Scientist: The target is a type II toxin-antitoxin system RelE/ParE family toxin from Verrucomicrobiota.

Target sequence: MLQIIFNEISAAELSQLSNQIQFTLLEALNIQPEDLENNRLEGRYGVIQRGETRLFRCRAGDYRIYFAVEGTHVKIHRVLHKNSLKDFLFRSNLGSAGEDEALAESKNFWKLIEEGERTLRSVG

Starting minibinder: SNPMLIRHIFPKGMSDADADAFQLQGDAYAAWSAAEGDPDGRRRAMESAVRELERLIRKYGPPKSLLNNLAFFESML

Co-folded model of the target and the binder:
């Protein structure tokens, strides 16, 4: 069964948004089991790579959703407004087209993602 | 054909009412999404969400989060 899993941080980030925005974001994450095959996610979503770690970025209006896929689990690390990314993109000259590549090089961005990962692991 | 299952690890300090309302939002979306292309199915999904929300309001009273959800689900009808 395909599962979309929000951790403590990403659940809080989603829950603070209006119901209409929440539906819009969930619709942007409408991933089907067949999308996990044949690399279809890479055609629909941005990819942020650090070594062997692959992170997907969903863009929904002013929001960015960063998630990882593990088997049939889609683990949502963060739900961020685009303005929250500006500190990680400061001095980037790539513009919005290079956003994913700039974030891939940002140590502080990966610290933010890893906070969500720790929250998922603390499920008891 | 395969339903989406949305799961949340709720923040510490989130009330039971807010946690249940947030889960209901995810469940309502999953039902709505599964009925894509089926206007009657989408109406039924939102009607079911309203019924479940009315149950939560009886359980917890009408906190702001539950009233916002009710208004949203009704707007989708």
């Amino acid at each position: 069964m395909l599962q979309i899993i929000f951790n403590e941080i990403s659940a809080a980030e989603l829950s603070q948004l209006s119901n209409q925005i929440q539906f819009t974001l969930l619709e942007a994450l409408n991933i089907q089991p067949e999308d996990l095959e044949n690399n279809r996610l890479e055609g629909r979503y941005g990819v942020i790579q650090r070594g062997e770690t692959r992170l997907f970025r969903c863009r929904a209006g002013d929001y960015r959703i960063y998630f990882a896929v593990e088997g049939t689990h889609v683990k949502i690390h963060r739900v961020l407004h685009k303005n929250s990314l500006k500190d990680f993109l400061f001095r980037s000259n790539l513009g919005s087209a290079g956003e994913d590549e700039a974030l891939a090089e940002s140590k502080n961005f990966w610290k933010l993602i890893e906070e969500g990962e720790r929250t998922l692991r603390s499920v008891g | 054909s395969n339903p989406m299952l949305i799961r949340h690890i709720f923040p510490k300090g989130m009330s039971d009412a807010d946690a249940d309302a947030f889960q209901l939002q995810g469940d309502a979306y999953a039902a709505w999404s599964a009925a894509e292309g089926d206007p009657d199915g989408r109406r039924r999904a939102m009607e079911s969400a309203v019924r479940e929300l009315e149950r939560l309001i009886r359980k917890y009273g009408p906190p702001k989060s539950l009233l916002n959800n009710l208004a949203f689900f009704e707007s989708m009808l």

All structures and binding outcomes here are computed, not measured.

The first candidate changes binder phenylalanine 72 to leucine and phenylalanine 73 to tryptophan. Both original rings touch target Phe23, and Phe72 also meets target Asn19 and Gln20. Can you tell me whether this damages the interface?

Colleague: Yes, predicted binding suffers, so the start remains the running best. The model cannot place this candidate reliably. The fit around target Phe23 may be disturbed by either mutation.

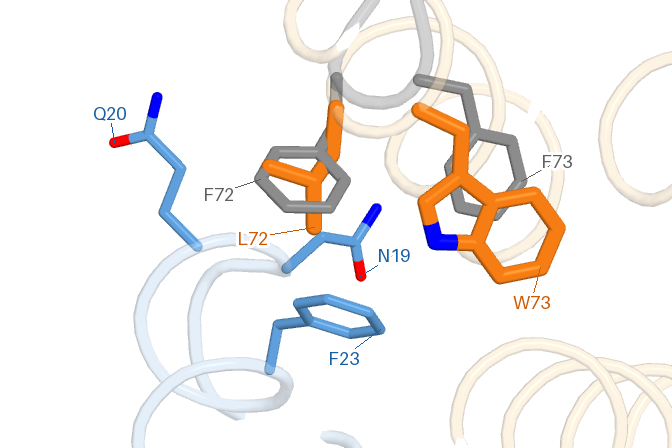
Phenylalanine 72 to leucine and phenylalanine 73 to tryptophan, with old side chains gray, new ones orange, and target Asn19, Gln20 and Phe23 blue. Here and below, any dashes link polar atoms that lie close in one sampled model; the description keeps to bonds found in a majority of the models.

Scientist: Binder Leu5 touches target Met1 and Gln3 and pairs its backbone with target Leu2 and Ile4, while binder Phe10 grazes target Glu8. Would leucine 5 to glycine with phenylalanine 10 to leucine help or hurt?

Colleague: Neither, really, by prediction, so they aren't kept. The pose is uncertain, but position 5 may work largely through backbone hydrogen bonds, which glycine can still make.

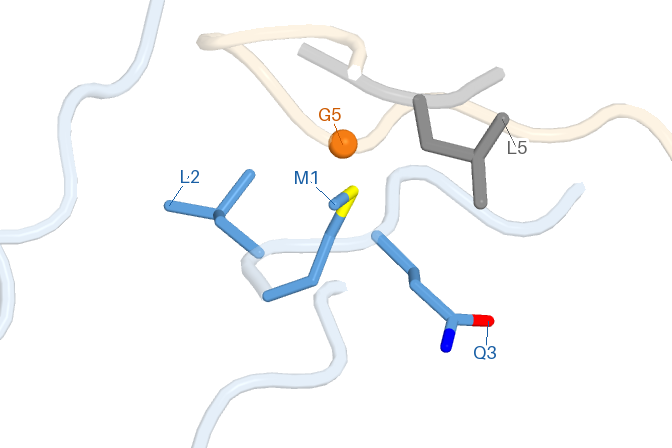
Leucine 5 to glycine, laid onto the earlier design's pose, beside target Met1, Leu2 and Gln3.

Scientist: Binder Ala30 has no lasting target contact. I claim alanine 30 to serine beats the running best. Do you agree?

Colleague: I disagree; predicted binding is about equal, and alanine stays. Serine makes no stable contact either, which probably explains the tie despite some contacts shifting elsewhere.

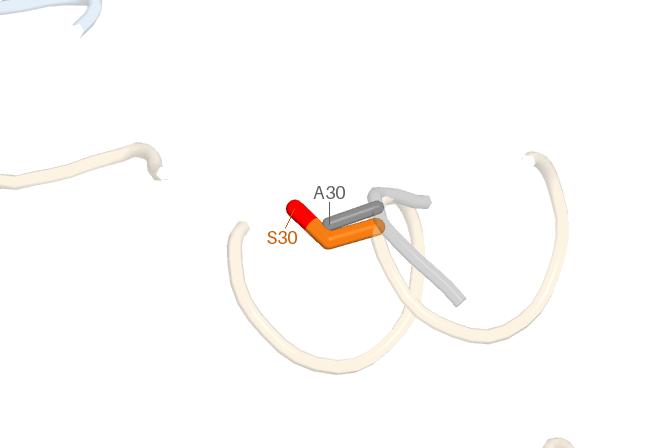
Alanine 30 to serine, with no target residue close enough to draw.

Scientist: Binder Arg7 pairs its backbone with target Ile4 and Phe6, and binder Trp32 rests against target Phe23. What is the impact of arginine 7 to glutamate plus tryptophan 32 to isoleucine?

Colleague: Predicted binding strength decreases, and both are dropped. No dependable pose emerges. The charge reversal could be responsible, or the smaller isoleucine could leave target Phe23 less covered.

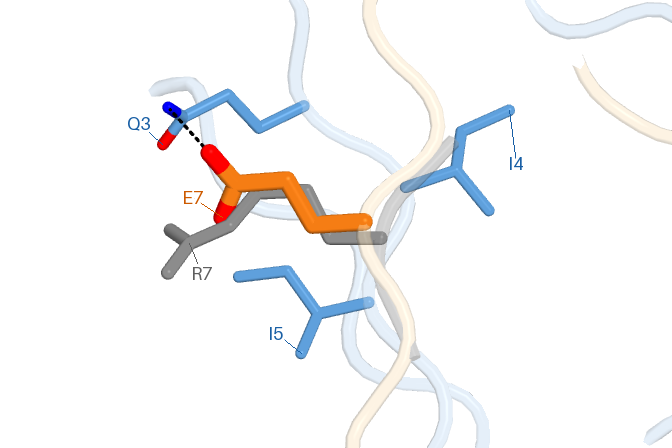
Arginine 7 to glutamate, near target Gln3, Ile4 and Ile5.

Scientist: Binder Met4 touches target Ile4, while binder Gly26 has no consistent partner. Would methionine 4 to isoleucine with glycine 26 to leucine bind any differently?

Colleague: Yes, far more strongly in the prediction, making this the running best. Isoleucine keeps the contact with target Ile4, and the new leucine brushes target Leu14 and Leu26. Isoleucine suits a strand, and leucine suits a helix better than glycine does, so both may steady the binder. Their contributions can't be separated.

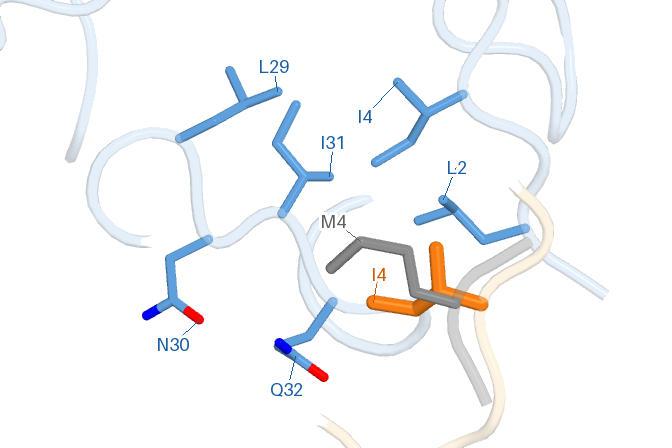
Methionine 4 to isoleucine, among target Leu2, Ile4 and Leu29 through Gln32.

Scientist: Next come leucine 5 to tyrosine, on the binder's paired strand, and glutamine 25 to tyrosine. That glutamine hydrogen-bonds to target Asn19 and touches target Phe23. True or false: this candidate and the running best bind about equally?

Colleague: False; it is predicted to bind far worse and is set aside. Its placement is unresolved, but a bulky ring at 25 plausibly cannot reproduce the amide's hydrogen bonds. Position 5 may contribute too.

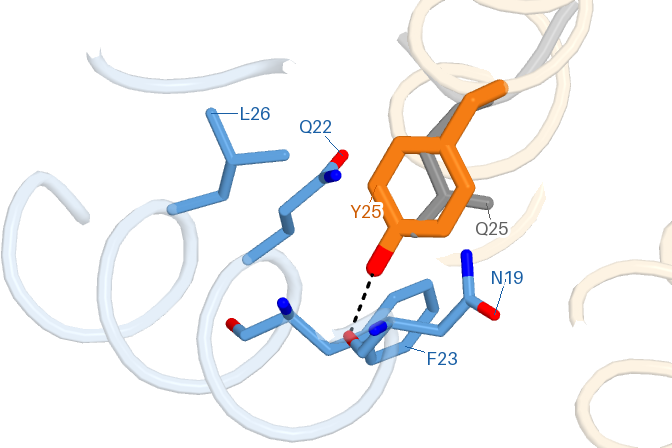
Glutamine 25 to tyrosine, beside target Asn19, Gln22, Phe23 and Leu26.

Scientist: Binder Ile4 meets target Ile4, and binder Phe72 covers target Asn19, Gln20 and Phe23. Does isoleucine 4 to tryptophan with phenylalanine 72 to histidine damage the interface?

Colleague: Yes, modelled binding suffers greatly, so neither stays. Tryptophan reaches further, adding target Leu2, Leu26 and Leu29 through Ile31, but histidine retains only target Asn19. Uncovering target Phe23 may outweigh those gains, or the tryptophan may be crowded. Extra contacts alone don't ensure a better design.

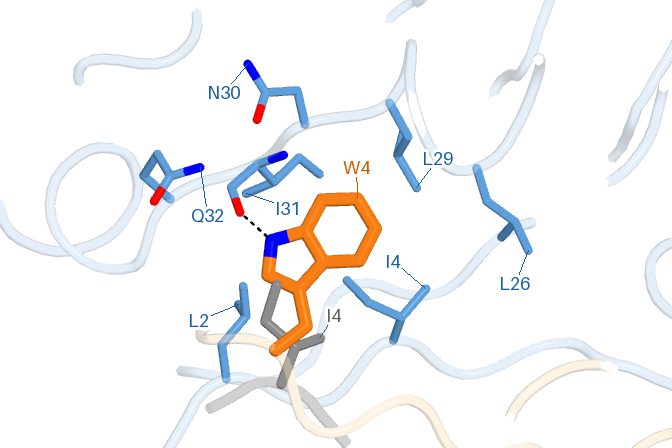
Isoleucine 4 to tryptophan, among target Leu2, Ile4, Leu26 and Leu29 through Gln32.

Scientist: Binder Phe22, on the first helix, lies against target Ala11, Leu14 and Ser15. Would phenylalanine 22 to tyrosine help or hurt?

Colleague: It is predicted to hurt badly and isn't kept. There is no trustworthy pose, but tyrosine adds only a hydroxyl, suggesting that this site lacks either room or a hydrogen-bond partner for it.

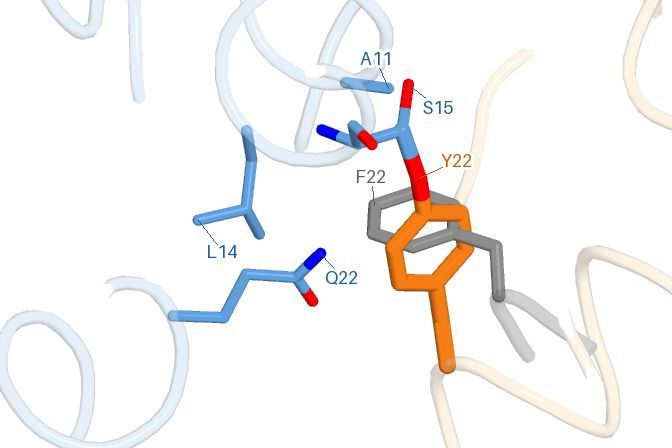
Phenylalanine 22 to tyrosine, beside target Ala11, Leu14, Ser15 and Gln22.

Scientist: Binder Tyr29 lies across target Phe23, Leu26 and Glu27, hydrogen-bonding to the backbone of the latter two. Suppose I say tyrosine 29 to isoleucine improves binding. Agree or disagree?

Colleague: Disagree; computed binding is worse, so tyrosine stays. Isoleucine still touches target Phe23 and Leu26 but loses Glu27 and the hydrogen bonds. Tyrosine's reach and hydroxyl seem to offer more than hydrophobic contact alone.

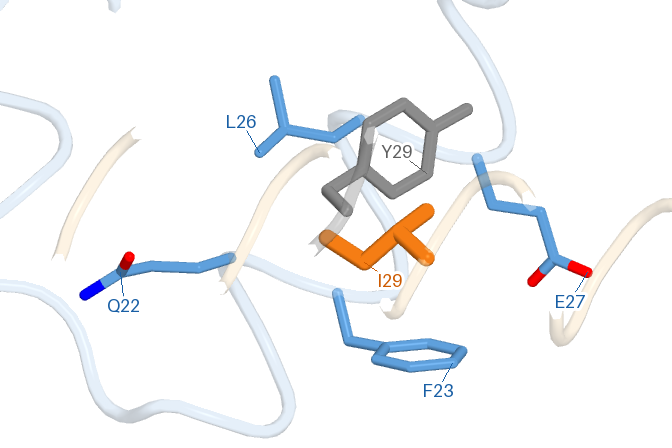
Tyrosine 29 to isoleucine, beside target Gln22, Phe23, Leu26 and Glu27.

Scientist: Besides pairing its backbone, binder Arg7 now hydrogen-bonds to target Gln3. How does arginine 7 to phenylalanine affect binding when combined with tyrosine 29 to asparagine, at that same helical patch?

Colleague: Predicted strength falls sharply, and the running best stands. The geometry is uncertain, but asparagine is probably too short to replace tyrosine, and phenylalanine cannot supply arginine's side-chain hydrogen bond.

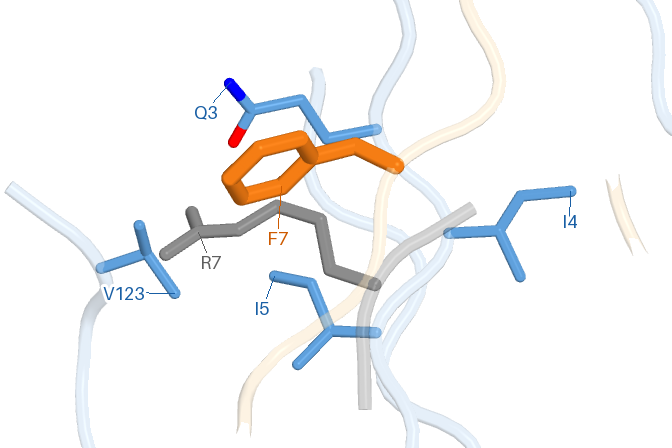
Arginine 7 to phenylalanine, near target Gln3, Ile4, Ile5 and Val123.

Scientist: Binder Phe22 contacts target Ala11, Leu14 and Ser15, and binder Gln25 bonds to target Asn19. Would phenylalanine 22 to valine with glutamine 25 to tyrosine change binding?

Colleague: Yes, it is expected to be far weaker, so both are discarded. The model settles on no clear arrangement. Valine may underfill its site, and tyrosine at 25 is again suspect, though it isn't tested alone.

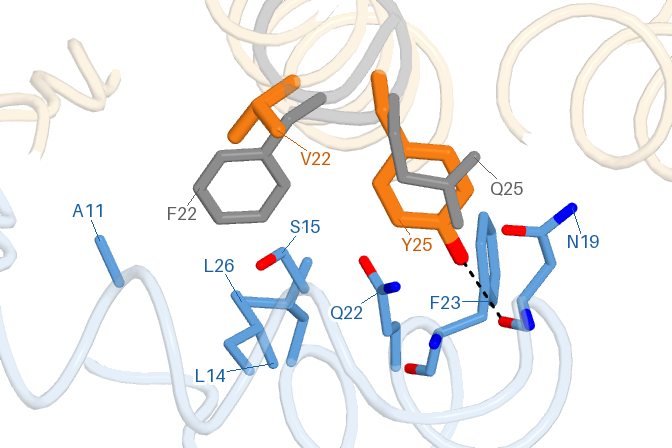
Phenylalanine 22 to valine and glutamine 25 to tyrosine, with target residues including Ala11, Leu14, Ser15, Asn19 and Phe23.

Scientist: Take leucine 5 to aspartate and glutamine 25 to leucine, replacing residues that hydrogen-bond to the target's strand and its Asn19, respectively. Binding stays about equal: true or false?

Colleague: False; predicted binding is worse, and neither is adopted. Aspartate loses the backbone pairing and only skims target Gln3. Leucine touches target Gln22 and Phe23 but gives up Asn19. Lost hydrogen bonds at either site could explain the decline.

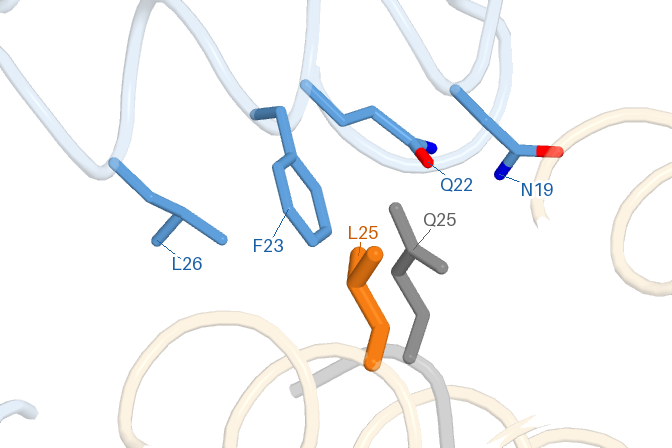
Glutamine 25 to leucine, beside target Asn19, Gln22, Phe23 and Leu26.

Scientist: Binder Leu5 leans on target Gln3, and binder Phe22 on target Ala11, Leu14 and Ser15. Would leucine 5 to glutamate with phenylalanine 22 to leucine damage the interface?

Colleague: No, predicted binding benefits, and this becomes the running best. Glutamate preserves the backbone pairing, touches target Met1 and hydrogen-bonds to target Gln3, which binder Arg7 releases. Leucine keeps target Ala11 and Ser15. Glutamate probably suits the strand better than aspartate, while leucine remains hydrophobic, but neither mutation can take sole credit.

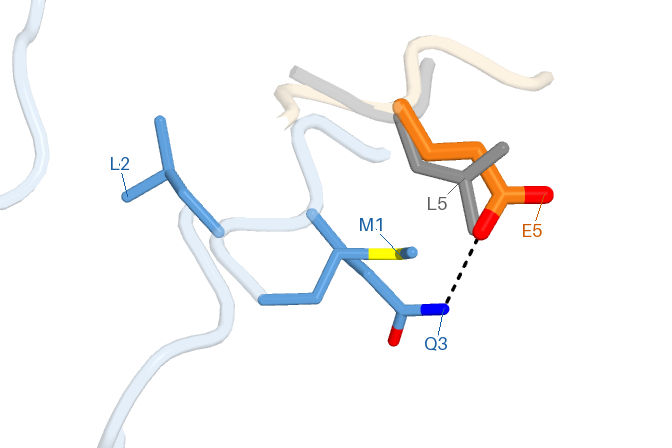
Leucine 5 to glutamate, beside target Met1, Leu2 and Gln3.

Scientist: Binder Ile6 sits against target Ile4 and Phe6, and binder Leu22 against target Ala11 and Ser15. Do isoleucine 6 to methionine and leucine 22 to lysine help or hurt?

Colleague: They hurt predicted binding severely and are left behind. Without a reliable pose, I can only infer that lysine puts charge on a largely nonpolar patch, or that flexible methionine supports the strand less well.

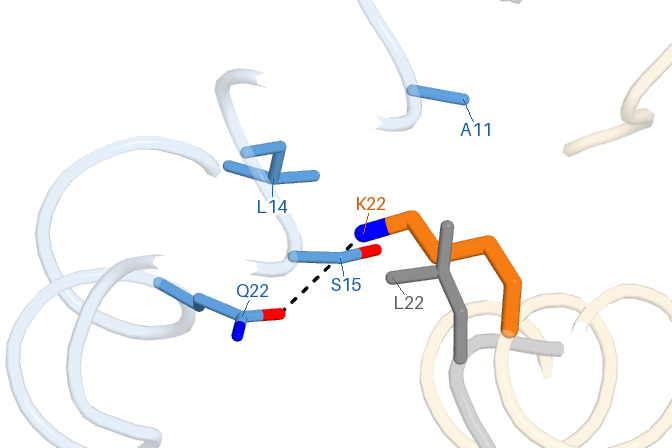
Leucine 22 to lysine, beside target Ala11, Leu14, Ser15 and Gln22.

Scientist: Binder Leu26 now meets target Phe6 and Leu26, while binder Phe72 covers target Asn19, Gln20 and Phe23. My claim is that leucine 26 to alanine with phenylalanine 72 to tyrosine binds better. Agreed?

Colleague: No, it is modelled to bind far worse, so the running best holds. Its position on the target is unclear. Alanine may leave a gap, and the added hydroxyl may be hard to accommodate.

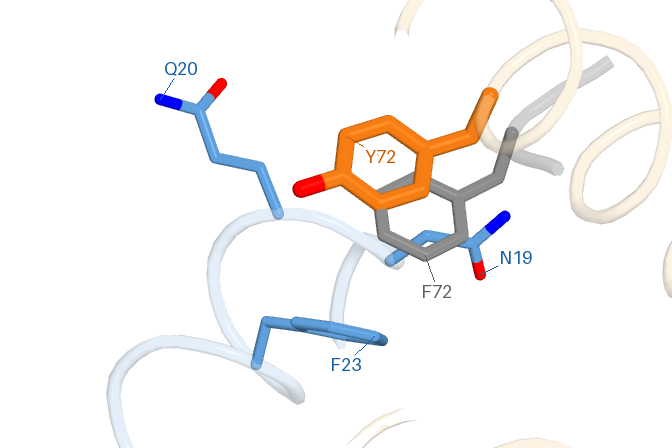
Phenylalanine 72 to tyrosine, beside target Asn19, Gln20 and Phe23.

Scientist: Binder Phe10, in a loop, only grazes target Glu8. What does phenylalanine 10 to lysine do to binding strength?

Colleague: Predicted strength increases greatly, making this the running best. Lysine also just grazes target Glu8, so the contacts don't explain the gain. Longer-range attraction to that glutamate is one possibility.

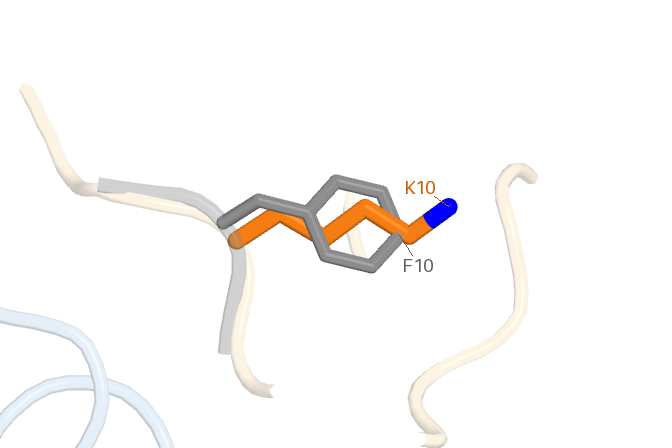
Phenylalanine 10 to lysine, with no target residue close enough to draw.

Scientist: Which candidate is best overall?

Colleague: That one, which is predicted to bind far better than the start, with a confidently modelled interface. It carries methionine 4 to isoleucine, leucine 5 to glutamate, phenylalanine 10 to lysine, phenylalanine 22 to leucine and glycine 26 to leucine.

Final sequence: SNPIEIRHIKPKGMSDADADALQLQLDAYAAWSAAEGDPDGRRRAMESAVRELERLIRKYGPPKSLLNNLAFFESML

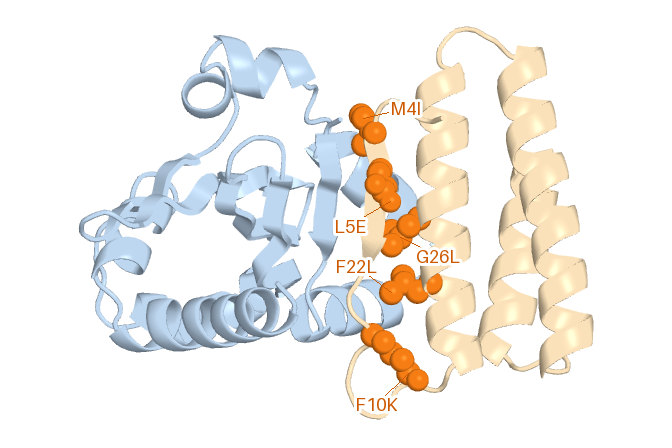
The final complex, with the target pale blue, the binder pale orange and side chains that differ from the start as orange spheres.

Scientist: So what does this target want from a binder?

Colleague: The predictions favor a strand that pairs with the backbone of target Leu2, Ile4 and Phe6. Binder Ile4 and Ile6 provide branched hydrophobic side chains, and binder Glu5 hydrogen-bonds to target Gln3. In the following loop, binder Ile9 reaches target Leu120 and Val123, and lysine is preferred at 10.

Against the target's helices, they favor leucines at binder positions 22 and 26, and the amides of binder Gln25 and Asn69 for target Asn19. Target Phe23 is surrounded by large side chains, including binder Tyr29, Trp32, Met46 and Phe72.

They disfavor tyrosine at 22 and isoleucine at 29. With less certainty, because those mutations come in pairs, they also argue against valine or lysine at 22, shrinking binder Leu26, and replacing binder Gln25 or Phe72.